Student: The target is a GntR family transcriptional regulator from Spirochaetota, possibly just one domain of it.

Target sequence: MYSTSIRSKITFSLDPVSGVPFYRQIIQQVERAILAKHLVPGDRLPTIRSLAIELKINPNTIAKAYSELELRGLVITQVGSGTYISDKEVDLKETERQKRIEECIGRFFKEMEALGIRTKQDLIELIQQFKEE

Starting minibinder: SNGEEGGDSAYDAFMIPLMRFGISLRAATRRAYEFARENEGVSEEVREILGELLELLDRFFEDDDMELEEFLAMLIDVLERLAEAS

The two are predicted to dock like this:
Amino acid sequence: MYSTSIRSKITFSLDPVSGVPFYRQIIQQVERAILAKHLVPGDRLPTIRSLAIELKINPNTIAKAYSELELRGLVITQVGSGTYISDKEVDLKETERQKRIEECIGRFFKEMEALGIRTKQDLIELIQQFKEE
Amino acid sequence: SNGEEGGDSAYDAFMIPLMRFGISLRAATRRAYEFARENEGVSEEVREILGELLELLDRFFEDDDMELEEFLAMLIDVLERLAEAS
Repeated sequence: MYSTSIRSKITFSLDPVSGVPFYRQIIQQVERAILAKHLVPGDRLPTIRSLAIELKINPNTIAKAYSELELRGLVITQVGSGTYISDKEVDLKETERQKRIEECIGRFFKEMEALGIRTKQDLIELIQQFKEE
Repeated sequence: SNGEEGGDSAYDAFMIPLMRFGISLRAATRRAYEFARENEGVSEEVREILGELLELLDRFFEDDDMELEEFLAMLIDVLERLAEAS
């Protein structure tokens, strides 16, 4: 019932004095867990808000980290289901990352159209609705 | 006991694509700004707006304290100015 999962295969530990932004620390810890095989393809990461509550940080920080991990090909976000460790081989070439960036921009505009967002006022109102939760 | 939280799932479904777009825009803007600095064919107005956009994106992604609503309002304004100058 309490949403913080003790069964998480990863425990995040943030260092506020390291000089490294928290979102980069989260990225690094996921990467290390994958390399150590503590996280394997198909494993599910905590939701953004549940992890933000556990770590007592801004949910935007978690969203930034998960989105960068997805751009690097390390995780896959399935709408309505969650964020999972990818089973794809990771290619760290800059040209591959740049290609994924271009695909992301195109996909973003499609997703905004599917949500009915056509003006900046629509976007602001949607964000305000999520913040009131 | 492993019920799905509809609110948390909807939040993730909105926030992850939004932040992914922001990260991708930052990378694209950096490339465009570097091109504009090396290419005198790009207008000074476009070059300046690209610099402002890059500063905004760098600030948001490196400063954990900037509010999302403030960032999005500034982003929309800069993007509109860029579209008008192009």

Tutor: All structures and effects discussed here come from computation, not from experiment.

Student: What does Ala27→Glu do in the binder's first helix?

Tutor: It is computed to be favorable. Alanine rests against the target's Ile101; glutamate keeps that contact and adds a salt bridge to the target's Arg97. That pairing probably outweighs the like charge of the target's nearby Glu68. This candidate becomes the reference.

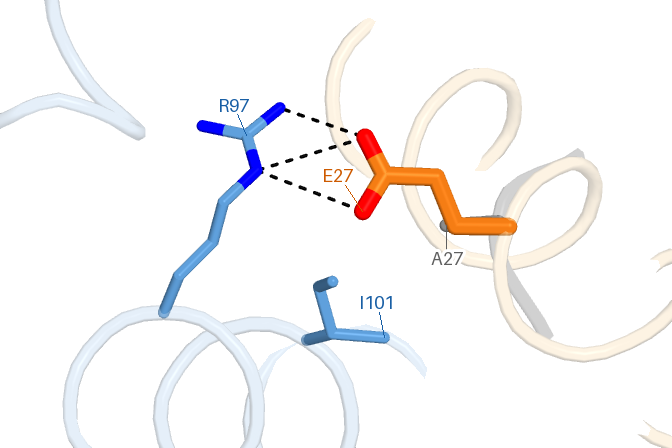
Ala27→Glu beside the target's Arg97 and Ile101, with the old side chain gray, the new one orange and target residues blue. Throughout, dashed lines are the polar contacts of just the one model drawn; some don't hold up in repeat predictions, and the text doesn't count them.

Student: And Ala28→Val/Val78→Ile on top of that?

Tutor: The pair is computed to be favorable, and both changes carry forward. In the first helix, Ala28 only grazes the target's Ile105, while valine brushes Ile101 as well. Position 78, in the third helix, has no lasting target contact either way. The binder's Ser24 also regains contact with the target's Cys104. A snugger hydrophobic fit may help, but neither change can be credited alone.

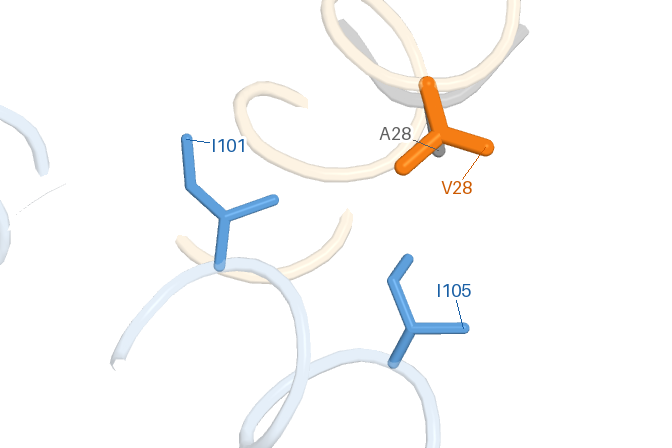
Ala28→Val with the target's Ile101 and Ile105.

Student: What about Asp65→Gly, in a binder loop?

Tutor: That is computed to be neutral, so the reference stays. Neither residue stays in contact with the target, which may explain the tolerance, although the binder's Phe21 loses touch with the target's Phe109.

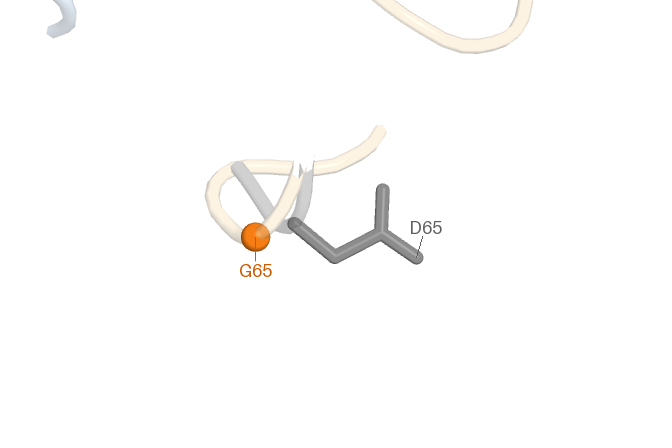
Asp65→Gly, with no target residue near enough to be drawn.

Student: How does Phe21→Leu fare in the first helix?

Tutor: The computed effect is about neutral, and it is not adopted. Phenylalanine lies against the target's Ile105, Phe108 and Phe109, whereas leucine meets Cys104 and Phe108. Elsewhere, the binder's Phe14 loses some packing and its Glu62 gains a hydrogen bond to the target's Tyr23. This hydrophobic patch apparently accepts a side chain without an aromatic ring.

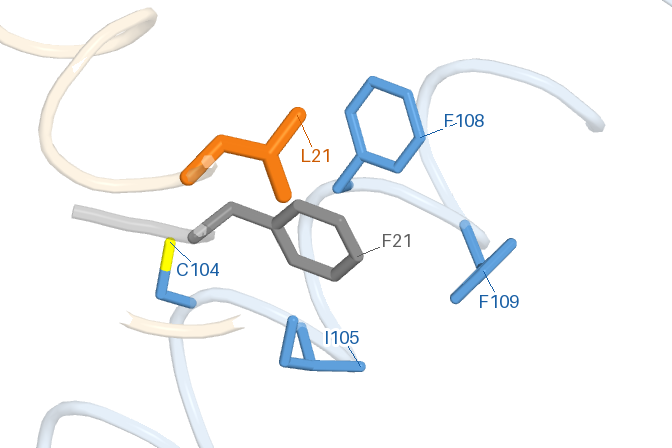
Phe21→Leu among the target's Cys104, Ile105, Phe108 and Phe109.

Student: A turn along the same helix, what happens with Leu25→Glu?

Tutor: It is computed to be strongly unfavorable. Leucine sits against the target's Ile105, and with glutamate the complex cannot be modelled reliably. Putting a charge against that nonpolar surface is a likely cause.

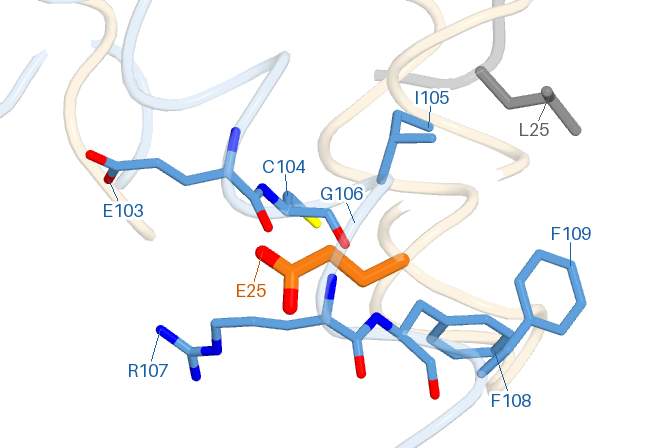
Leu25→Glu laid onto the reference's pose, near the target's Ile105, Phe108 and Phe109.

Student: Does Asp63→Gln matter, in the loop?

Tutor: Yes, it is computed to be unfavorable. Aspartate hardly reaches the target's Lys64, while the glutamine variant makes a backbone hydrogen bond to it. Losing a negative charge near lysine might cost something, but the contacts don't account for the result.

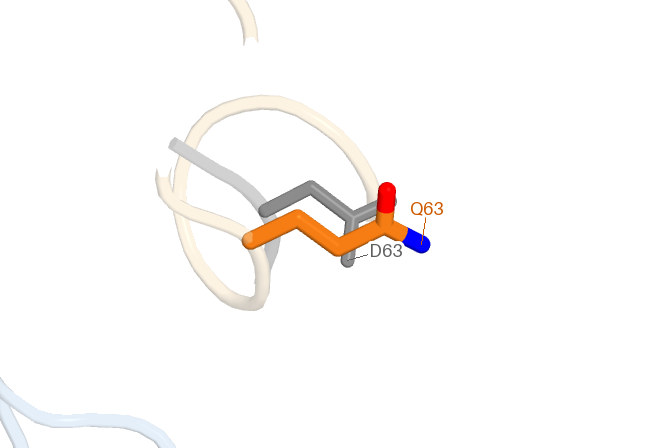
Asp63→Gln, with no target residue close enough to show.

Student: What about Asp8→Phe, early in the first helix?

Tutor: The change is computed to be highly unfavorable. Aspartate nestles against the target's Thr47, hydrogen-bonds to it and forms a salt bridge with its Arg49. Phenylalanine yields no dependable binding arrangement, plausibly because a bulky nonpolar ring can supply neither polar interaction.

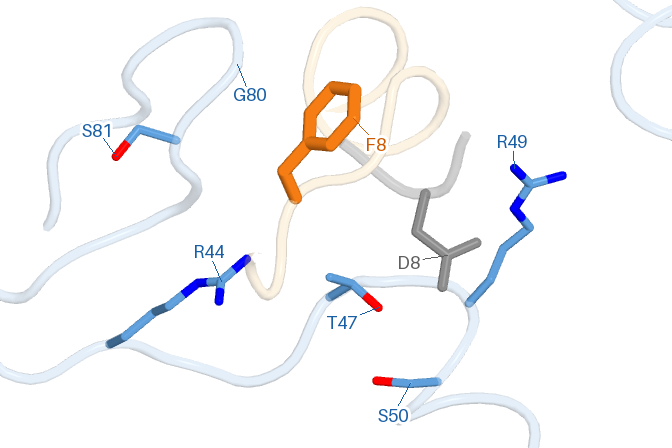
Asp8→Phe overlaid on the reference's pose, near the target's Thr47 and Arg49.

Student: How does Arg20→Gln/Ile76→Leu compare?

Tutor: Together they are computed to be unfavorable. The first helix's Arg20 forms a salt bridge with the target's Glu70 and lies against its Leu71 and Cys104, though close to the like-charged Arg107. Glutamine instead hydrogen-bonds to Glu70 and Arg107, and its packing shifts to Ser67 and Glu70. In the third helix, either residue at 76 touches the target's Lys120. The lost salt bridge is a reasonable suspect, but the two effects cannot be separated.

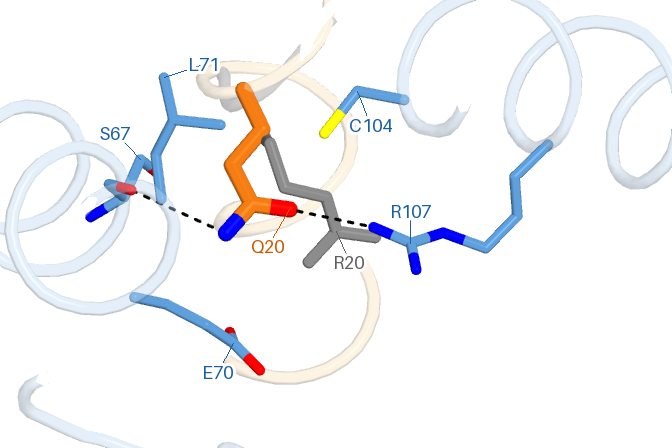
Arg20→Gln with the target's Ser67, Glu70, Leu71, Cys104 and Arg107.

Student: And Phe61→Ile, in the second helix?

Tutor: It is computed to make little difference, leaving the reference in place. The ring's packing against the target's Lys64 gives way to a backbone hydrogen bond with that residue, while the binder's neighboring Phe60 loses its own such bond. The exchange seems roughly even.

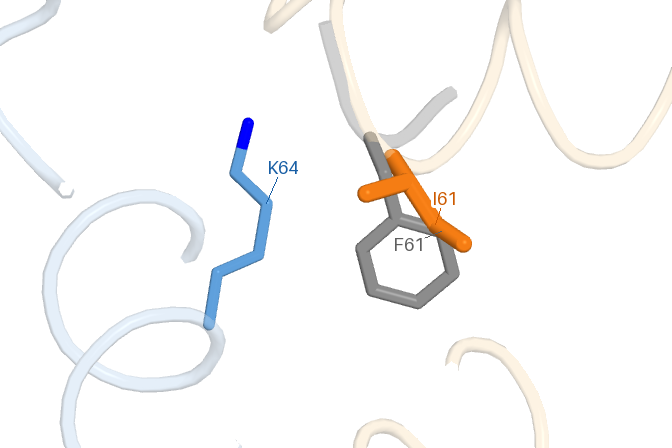
Phe61→Ile beside the target's Lys64.

Student: What does Leu68→Tyr do in the third helix?

Tutor: This candidate is computed to be markedly unfavorable. Leucine touches the target's Ile127, but tyrosine finds no stable contact, and the binder's Phe14 comes away from the target's Leu126 and Ile127. The larger, more polar side chain may disrupt that hydrophobic cluster.

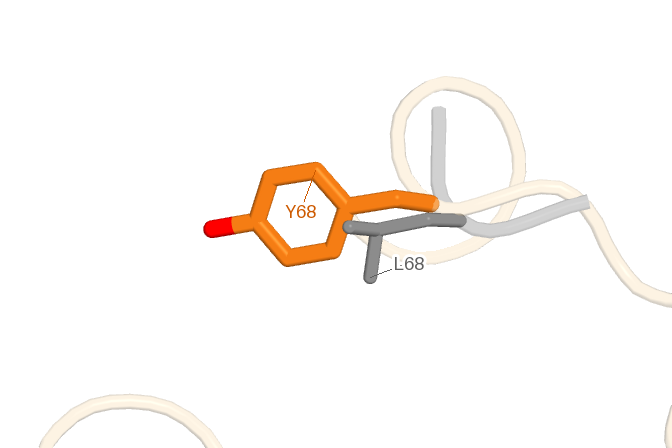
Leu68→Tyr, with the old binder laid onto the new pose and no target residue near enough to draw.

Student: Back in the first helix, what about Arg31→Leu?

Tutor: It is computed to be very unfavorable. Arginine hydrogen-bonds to the target's Gln98; with leucine, the binder's placement becomes uncertain. A long, positively charged side chain may suit this polar spot, though that bond alone hardly explains so large an effect.

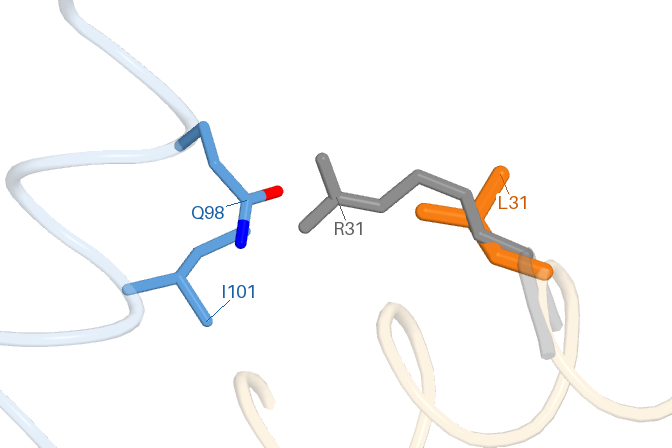
Arg31→Leu near the target's Gln98 and Ile101.

Student: And Arg31→Glu/Glu62→Met?

Tutor: That combination is also computed to be strongly unfavorable, with no trustworthy model of the complex. It replaces the arginine that bonds to the target's Gln98 and, in the second helix, the glutamate that pairs with the target's Arg24. This fits a preference for arginine at 31, but either change could be responsible.

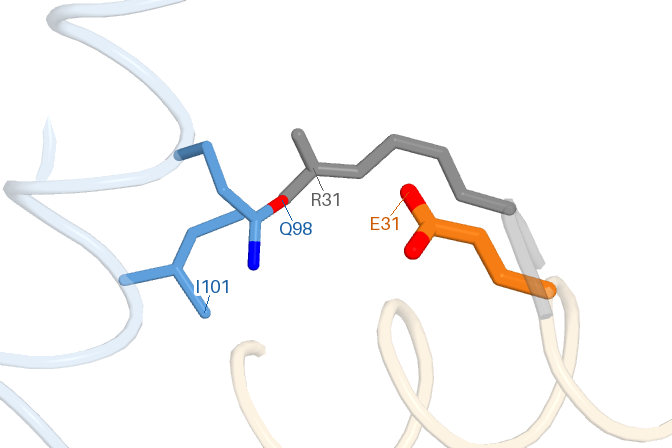
Arg31→Glu near the target's Gln98 and Ile101.

Student: How does Met19→Asn turn out, midway along the first helix?

Tutor: The computed effect is heavily unfavorable. Methionine lies across the target's Asn60, Ala63 and Lys64. Asparagine still touches the latter two and hydrogen-bonds to Asn60, while the binder's Asp64 loses its bond to the target's Thr61. The new bond probably cannot make up for methionine's longer nonpolar surface, and asparagine is also a poorer helix former.

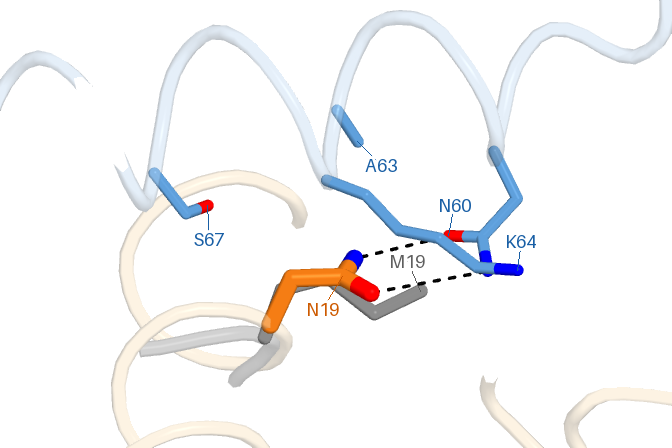
Met19→Asn with the target's Asn60, Ala63, Lys64 and Ser67.

Student: What about Phe61→Asn?

Tutor: It is computed to be sharply unfavorable. Contact with the target's Lys64 is replaced by a backbone hydrogen bond to its Tyr23. Since isoleucine is tolerated without packing on that lysine, the position probably needs hydrophobic bulk more than that particular contact.

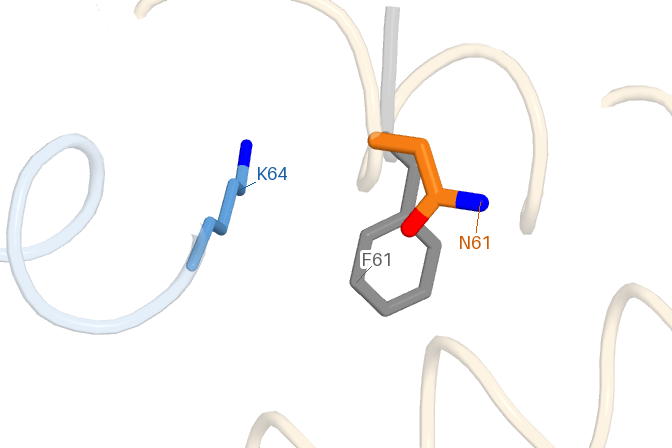
Phe61→Asn beside the target's Lys64.

Student: And Ala73→Glu, in the third helix?

Tutor: This one is computed to be favorable and becomes the reference. Alanine scarcely reaches the target's Lys120, whereas glutamate lies against it. Length and opposite charge may both help, although no salt bridge is modelled between them. Elsewhere, the binder's Ala10, Phe14 and Arg20 gain contacts with the target's Phe130, Ile117 and Glu111, respectively. Some others disappear, including the bond from the binder's Arg31 to the target's Gln98, so that bond seems dispensable.

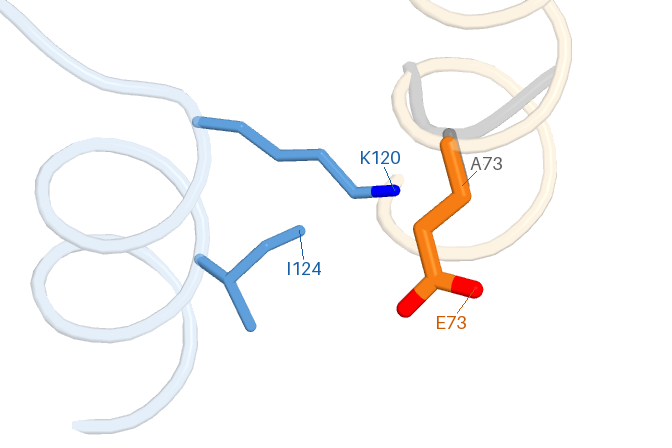
Ala73→Glu with the target's Lys120 and Ile124.

Student: What happens with Pro17→Gln, inside the first helix?

Tutor: It is computed to be unfavorable by a wide margin. Proline lightly touches the target's Phe108, Glu111 and Met112, and glutamine hydrogen-bonds to Glu111. However, the binder's Gly7, Tyr11 and Phe14 lose contacts with the target's Arg49, Pro59 and Ile117, respectively. Proline often bends a helix, and it may help position this stretch against the target.

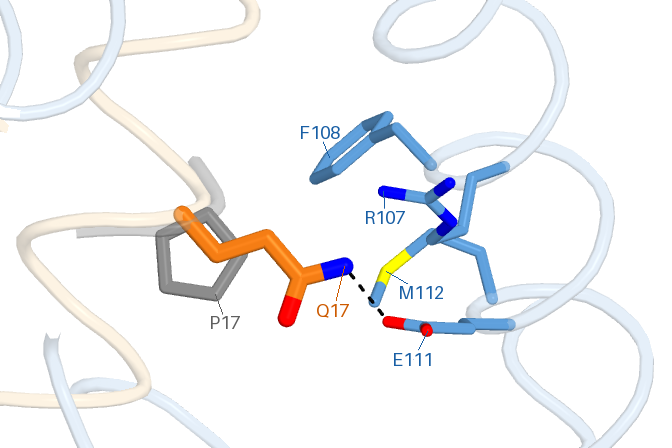
Pro17→Gln among the target's Arg107, Phe108, Glu111 and Met112.

Student: What about Asp12→Glu/Glu73→Asp?

Tutor: Those changes are computed to be strongly unfavorable together. At 12, in the first helix, either acid touches the target's Thr47 and Ile48 and hydrogen-bonds to the Ile48 backbone. At 73, the shorter aspartate only skims the target's Lys120. The binder's Gly7, Ala10 and Glu69 also lose contacts. Charge is unchanged, so side-chain length seems to matter, though at which position is unclear.

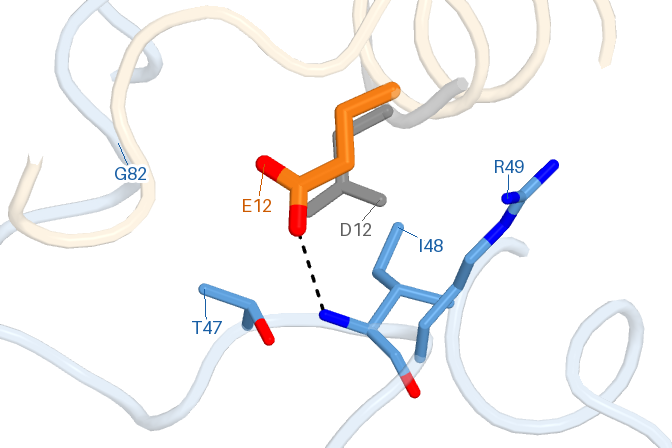
Asp12→Glu with the target's Thr47, Ile48, Arg49 and Gly82.

Student: And Asp8→Glu/Phe21→Asn?

Tutor: The pair is computed to be very unfavorable, and no reliable complex emerges. In the reference, Asp8 engages the target's Thr47 and Arg49, and Phe21 rests on its Ile105 and Phe108. Glutamate may be too long for the first site, or asparagine too polar for the second; neither is tested alone.

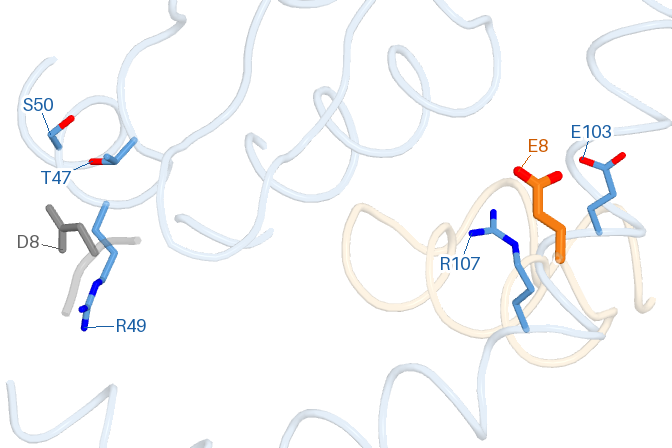
Asp8→Glu laid onto the reference's pose, near the target's Thr47, Arg49 and Ser50.

Student: Which design comes out best overall?

Tutor: The one carrying Ala27→Glu/Ala28→Val/Ala73→Glu/Val78→Ile. It is computed to be far more favorable than the start, and its interface is predicted with confidence.

Final sequence: SNGEEGGDSAYDAFMIPLMRFGISLREVTRRAYEFARENEGVSEEVREILGELLELLDRFFEDDDMELEEFLEMLIDILERLAEAS

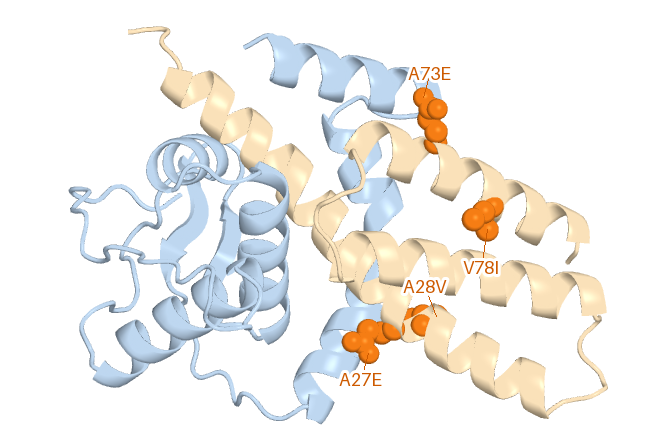
The whole final complex, with the target pale blue, the binder pale orange and side chains that differ from the start as orange spheres.

Student: So what does this target want from a binder?

Tutor: The predictions favor a long first helix with a largely hydrophobic face. The binder's Tyr11, Phe14, Ile16, Leu18, Met19, Phe21 and Ile23 cover target residues including Ile48, Ala63, Leu71, Ile105, Phe108 and Phe130, while its Leu68 and Leu72 meet the target's Ile127. Leucine can serve at binder position 21 and isoleucine at 61, and Pro17 and Leu25 are best kept.

Around this core, they favor complementary charges. The binder's Asp8 pairs with the target's Arg49, Arg20 with Glu70 and Glu111, Glu27 with Arg97, Arg31 with Glu102 in the final model, and Asp64 with Lys64. Its Glu73 and Asp77 flank the target's Lys120.

They argue against polar replacements at binder positions 17, 19, 25 and 61, tyrosine at 68, glutamine at 63, and hydrophobic residues at 8 or 31. A new hydrogen bond is not enough if the surrounding fit suffers.